# Editing a nanobody against a Bacillota Smr domain protein

The target, an Smr domain protein from Bacillota: MNRKGGMTMIRYVTAQQVEIDIHEMKREQAKKYLERFLSSANGNVREVTVIHGFSGGTVLRDMVQKGLKHHRIKAKLRSFNPGITILELN

The starting nanobody: EVQLVESGGRLVRTGGSLRLSCAASGDISSIDNMGWFRQAPGKEREVVAEIWIESGTTWHADFVKGRFTISRDNAKNTVYLQMNSLKPEDTAVYYCAAMVEVSSGVFQTHWGQGTQVTVSS

The site combines a target loop, R78 to N81, with strand residues including L77, I84, I86 and E88. The binder meets it with its three complementarity-determining regions (CDRs) and part of its framework. All structures and binding effects here are computed, not measured.

Each mutant is made from the best design so far, the incumbent, and compared with it. Edits carry forward only when the mutant replaces the incumbent.

## W52M

What is the expected affinity change for W52M?

Prediction: A large decrease. In CDR2, binder W52 lies against target L77, R78, S79 and I86 and hydrogen-bonds to the R78 backbone. The methionine mutant cannot be placed reliably on the target. A flexible chain probably cannot replace a broad ring that also donates a hydrogen bond.

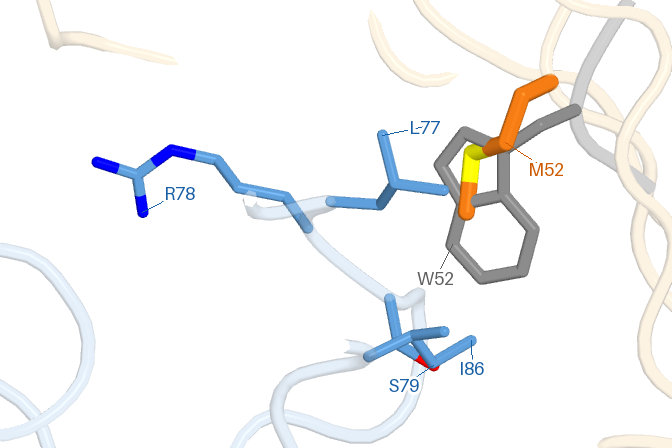
W52M beside target L77, R78, S79 and I86, with the old side chain gray, the new one orange and target residues blue. Throughout, dashed lines are the polar contacts of just the one model drawn; some don't hold up in repeat predictions, and the text doesn't count them.

## N33F

Does N33F retain less affinity than the incumbent?

Prediction: Yes, far less. Binder N33, in CDR1, touches target F80. Phenylalanine could in principle pair with that ring, but the mutant has no dependable binding arrangement. The added bulk may fit poorly among its present neighbours.

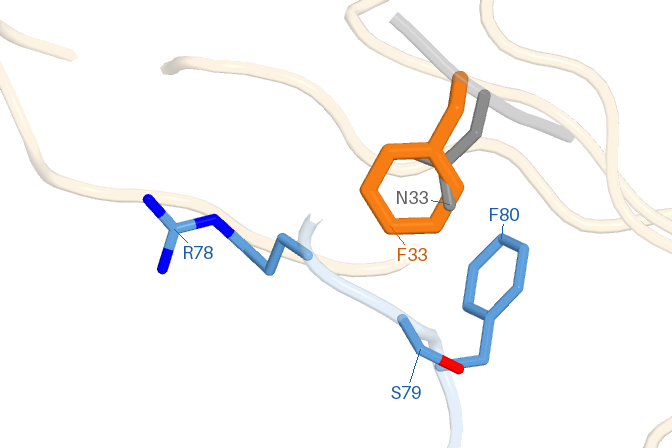
N33F beside target R78, S79 and F80.

## D32A+W52E+T57N

Which binds more strongly, D32A+W52E+T57N or the incumbent?

Prediction: The incumbent, by far. Binder D32 in CDR1 only grazes target R78, whereas T57 in CDR2 touches target L77 and hydrogen-bonds to E88. The mutant's placement is uncertain. Exchanging the W52 ring for a charge is a plausible cause, but this mutant cannot separate the edits.

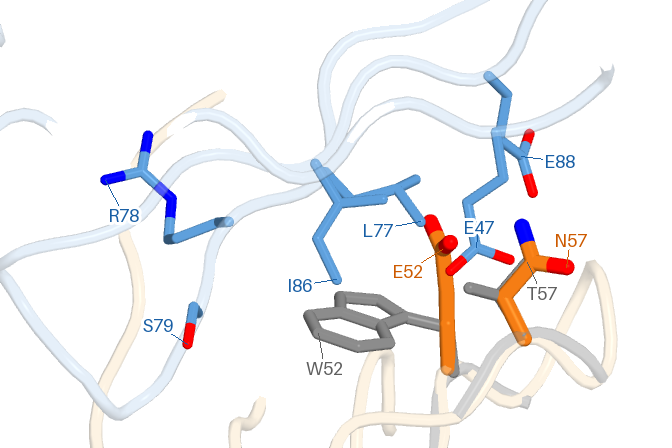
W52E+T57N laid onto the earlier pose, near target L77, R78, I86 and E88.

## G35E

Would you expect G35E to destabilise the complex?

Prediction: Yes, severely. Binder G35 in CDR1 is just within reach of target F80, and with glutamate no convincing complex emerges. Glycine has no side chain, so the edit probably pushes bulk and charge into space the target's ring needs.

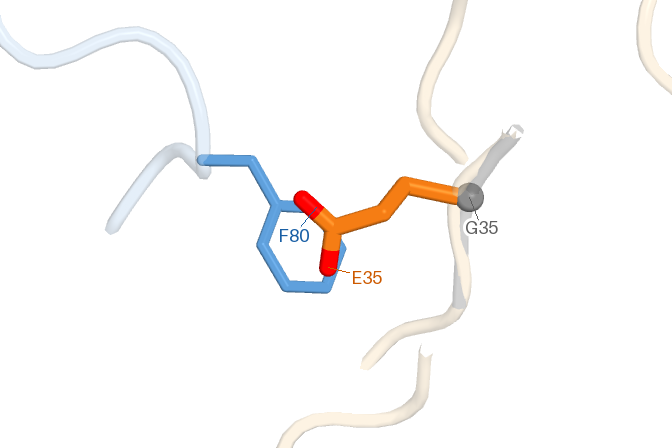
G35E laid onto the earlier pose, near target F80.

## A97F

A97F would impair recognition of the target. True?

Prediction: True, recognition would be impaired. Binder A97 in CDR3 meets target F80, as do framework F37 and V47. The mutant's contacts are uncertain, but a ring in place of a methyl group may crowd this hydrophobic pocket.

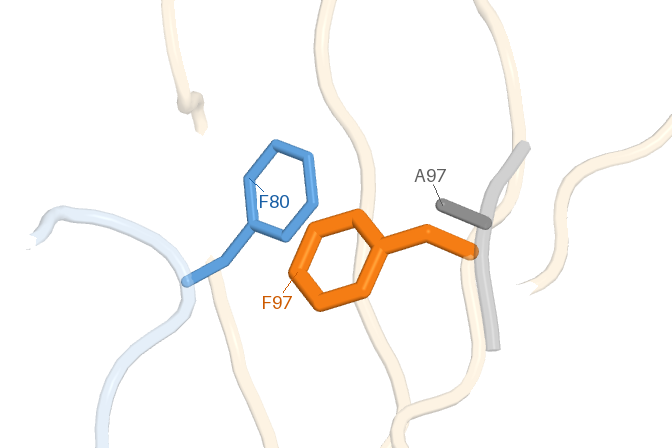
A97F beside target F80.

## E50H

Should E50H be considered a downgrade from the incumbent?

Prediction: Yes, a downgrade. Binder E50 in CDR2 hydrogen-bonds to target S79 and the F80 backbone. Histidine touches both residues and keeps the S79 bond, but the backbone bond disappears, as does one between binder S55 and target E88. A carboxylate, with its paired acceptor oxygens, seems better suited to this loop.

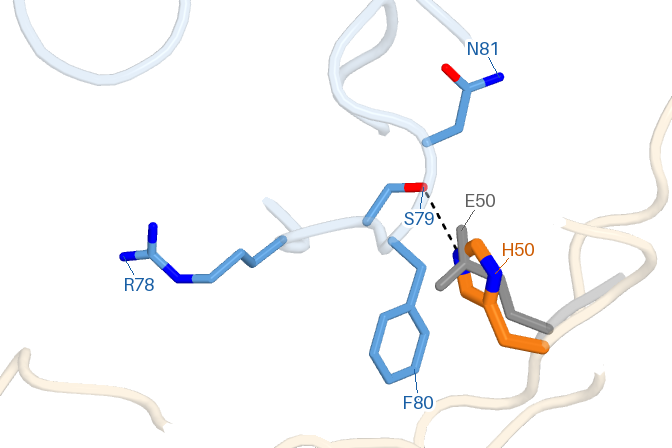
E50H beside target R78, S79, F80 and N81.

## W59E

What affinity change would you expect from W59E?

Prediction: An increase, making this mutant the incumbent. Binder W59 in CDR2 covers target N81, I84 and I86. Glutamate keeps only I86 and sits near the like-charged target E47. Binder T109 gains contact with target F80, while binder V47 loses target N81 and binder S55 loses its bond to target E88. These mostly unfavorable changes do not explain the gain.

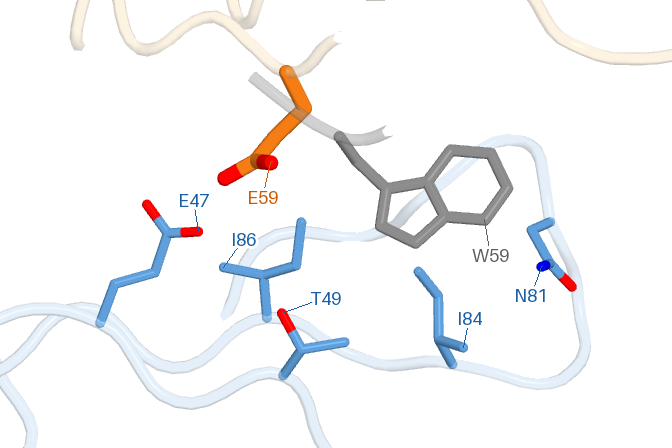
W59E beside target E47, N81, I84 and I86.

## N33R

Does N33R hold less affinity than the incumbent, which now carries E59?

Prediction: Yes, much less. Here binder N33 touches target F80 and hydrogen-bonds to the R78 backbone. Arginine leaves the binder without a well-defined position, perhaps because these surroundings cannot accommodate its length and charge.

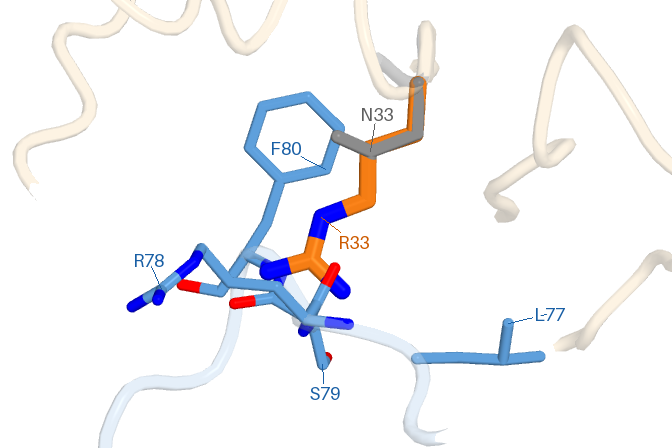
N33R laid onto the earlier pose, near target L77, R78, S79 and F80.

## E50D

Rank E50D against the incumbent: which binds more strongly?

Prediction: The incumbent, by a wide margin. Aspartate keeps the charge of binder E50 but is one carbon shorter, and the mutant's fit is unresolved. In this setting it may fall short of target S79 and the F80 backbone.

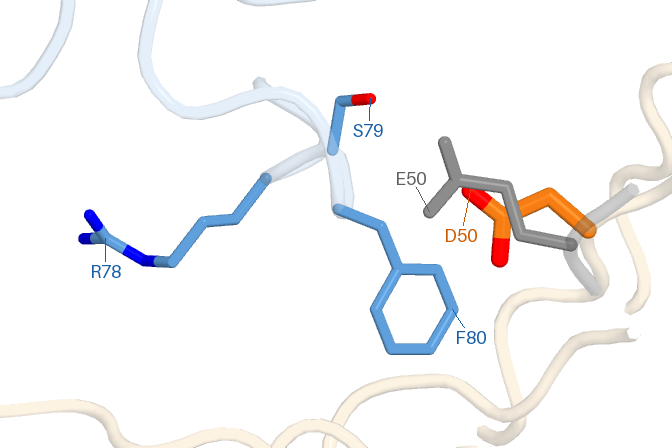
E50D beside target R78, S79 and F80.

## N33R+E50D+E59W

Would you expect N33R+E50D+E59W to destabilise the complex?

Prediction: No, the complex is likely stabilised, and this mutant becomes the incumbent. Binder R33 keeps the bond to the target R78 backbone and rests against R78 and F80. Binder D50 makes the same hydrogen bonds as E50, and the restored W59 again covers target N81, I84 and I86. Binder V47 and S55 regain contacts, while M99, F107 and T109 lose some.

N33R and E50D each fare badly alone, so context matters. A shorter acid may make room for arginine and balance its charge, but the return of W59 could also be responsible.

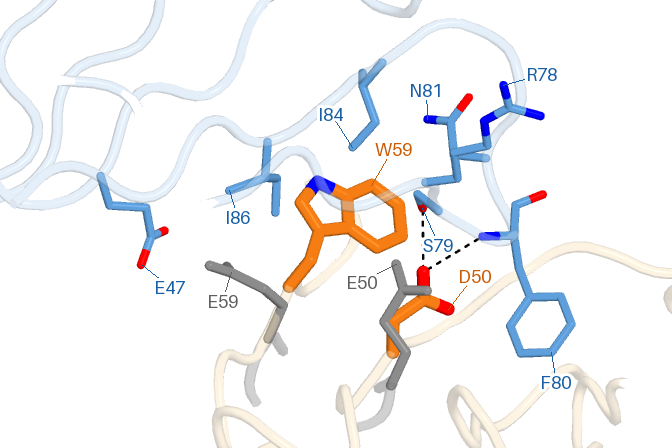
E50D+E59W beside target S79, F80, N81, I84 and I86.

## W52I+W59S+A98M

Is it true that W52I+W59S+A98M would impair recognition?

Prediction: True, and greatly. The edits remove both binder tryptophans that meet target I86 and enlarge A98, a CDR3 residue that only brushes target F80. No trustworthy arrangement results. Lost aromatic surface is a likely cause, though no single edit can be blamed.

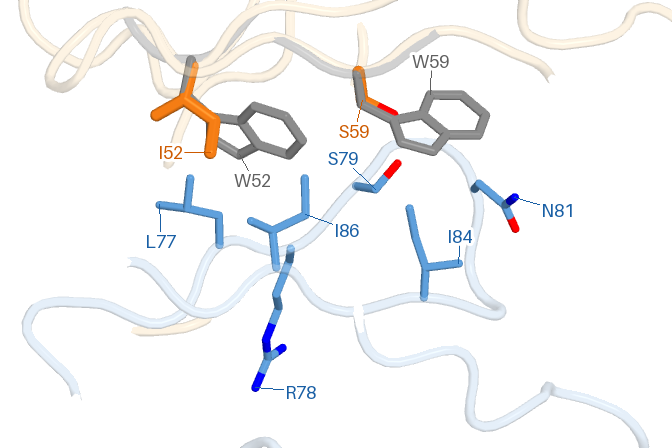
W52I+W59S laid onto the earlier pose, near target L77, R78, N81, I84 and I86.

## S55D

Does S55D count as a downgrade from the incumbent?

Prediction: Yes, a large one. Binder S55 in CDR2 hydrogen-bonds to target E88. The mutant's contacts cannot be assigned, but swapping a hydroxyl donor for a negative charge probably turns that attraction into repulsion.

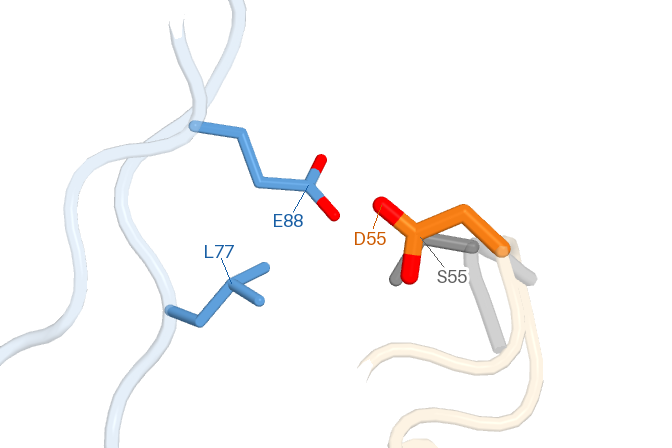
S55D laid onto the earlier pose, near target L77 and E88.

## A98Y

How is affinity expected to change with A98Y?

Prediction: It falls sharply. Binder A98 hardly meets target F80, so lost contact does not explain why the mutant finds no clear fit. Tyrosine's bulk may instead disturb the base of CDR3.

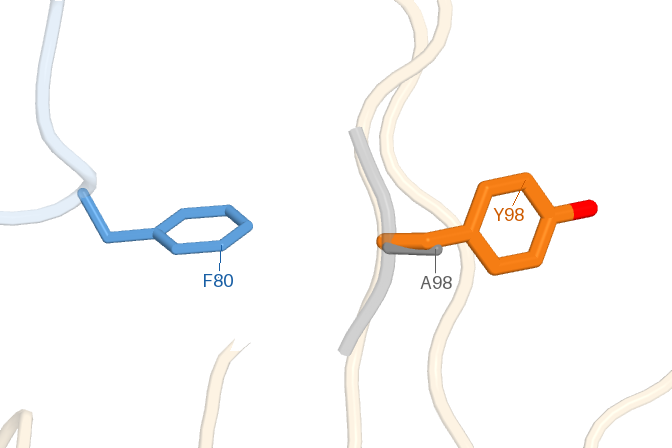
A98Y laid onto the earlier pose, near target F80.

## W52F

Does W52F retain less affinity than the incumbent?

Prediction: Yes, far less. Phenylalanine is aromatic, but it is smaller than binder W52 and has no ring NH to offer the target R78 backbone. The mutant cannot be positioned with confidence, suggesting that aromatic character alone is insufficient.

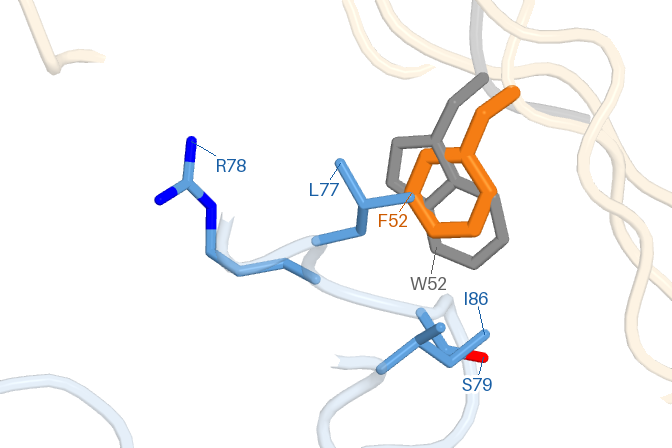
W52F beside target L77, R78, S79 and I86.

## T57I

Between T57I and the incumbent, which binds more strongly?

Prediction: The mutant appears stronger and becomes the incumbent. Binder T57 touches target L77 and I86 and hydrogen-bonds to E88. Isoleucine lies against all of these and reaches target E47, although binder positions 55 and 57 both lose their bonds to E88. Extra nonpolar surface against the target's strands seems to outweigh that loss.

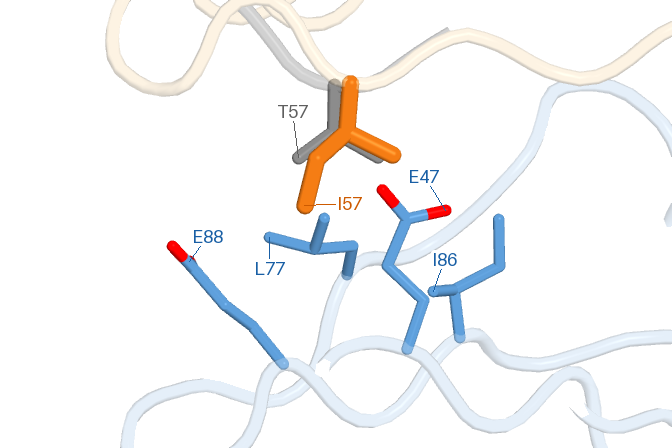
T57I beside target E47, L77, I86 and E88.

## R33Y+M34I+D50E

Would R33Y+M34I+D50E destabilise the complex?

Prediction: No, stability likely stays about the same, and the incumbent remains. Binder Y33 still touches target R78, S79 and F80 but lacks arginine's backbone bond. Binder E50 preserves the bonds of D50, and I34 in CDR1, like methionine, only skims target F80. Binder T109 gains contact with that ring. These changes may offset one another, and they show that position 33 can accept an aromatic residue in some settings.

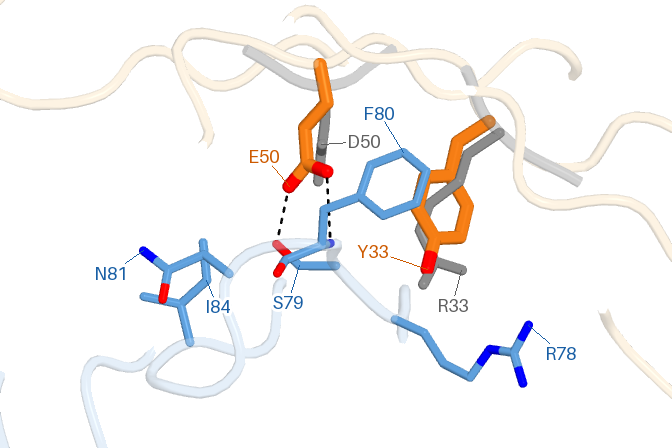
R33Y+D50E beside target R78, S79, F80 and N81.

## W52E

W52E would impair recognition of the target. True?

Prediction: True, severely. Binder W52 spans target L77, R78, S79 and I86, whereas glutamate makes no lasting target contact. Binder M99 and F107 pick up target R78, apparently without compensating. The acid seems a poor match for this partly hydrophobic patch, even with an arginine nearby.

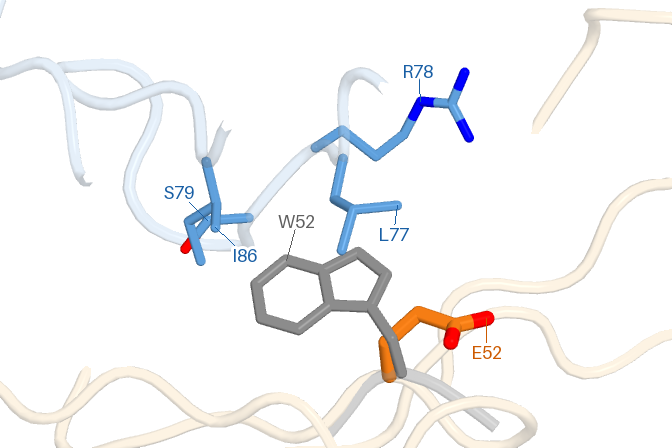
W52E beside target L77, R78, S79 and I86.

## What the target wants

The best design is the starting nanobody with N33R+E50D+T57I. It is predicted to bind far better than the start, with a confidently modelled interface.

Its sequence: EVQLVESGGRLVRTGGSLRLSCAASGDISSIDRMGWFRQAPGKEREVVADIWIESGITWHADFVKGRFTISRDNAKNTVYLQMNSLKPEDTAVYYCAAMVEVSSGVFQTHWGQGTQVTVSS

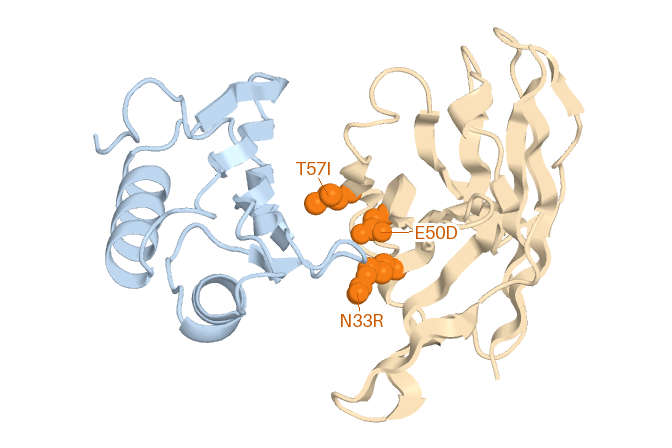
The final complex, with the target pale blue, the binder pale orange and side chains that differ from the start as orange spheres.

The predictions favor a binder that surrounds target F80 without crowding it. Binder R33, F37, V47, D50, A97 and M99 line that pocket, and positions 35, 97 and 98 are best left small. Tryptophan is strongly favored at binder position 52, where it combines broad contact with a backbone hydrogen bond. Methionine, phenylalanine and glutamate all fall far short.

Binder position 50 favors an acid that bonds to both target S79 and the F80 backbone, and it is best chosen together with position 33. With W59 present, R33 with D50 does well, and Y33 with E50 and I34 does about equally well. Each lone edit tried at 33 or 50 lowers predicted binding.

Over the target's strands, the predictions favor hydrophobic isoleucine at binder position 57 and disfavor an acid at 55, beside target E88. Binder position 59 appears more permissive, accepting tryptophan or glutamate in different settings. The main things to avoid are replacing W52, adding bulk around target F80, and assuming that an edit behaves alone as it does in combination.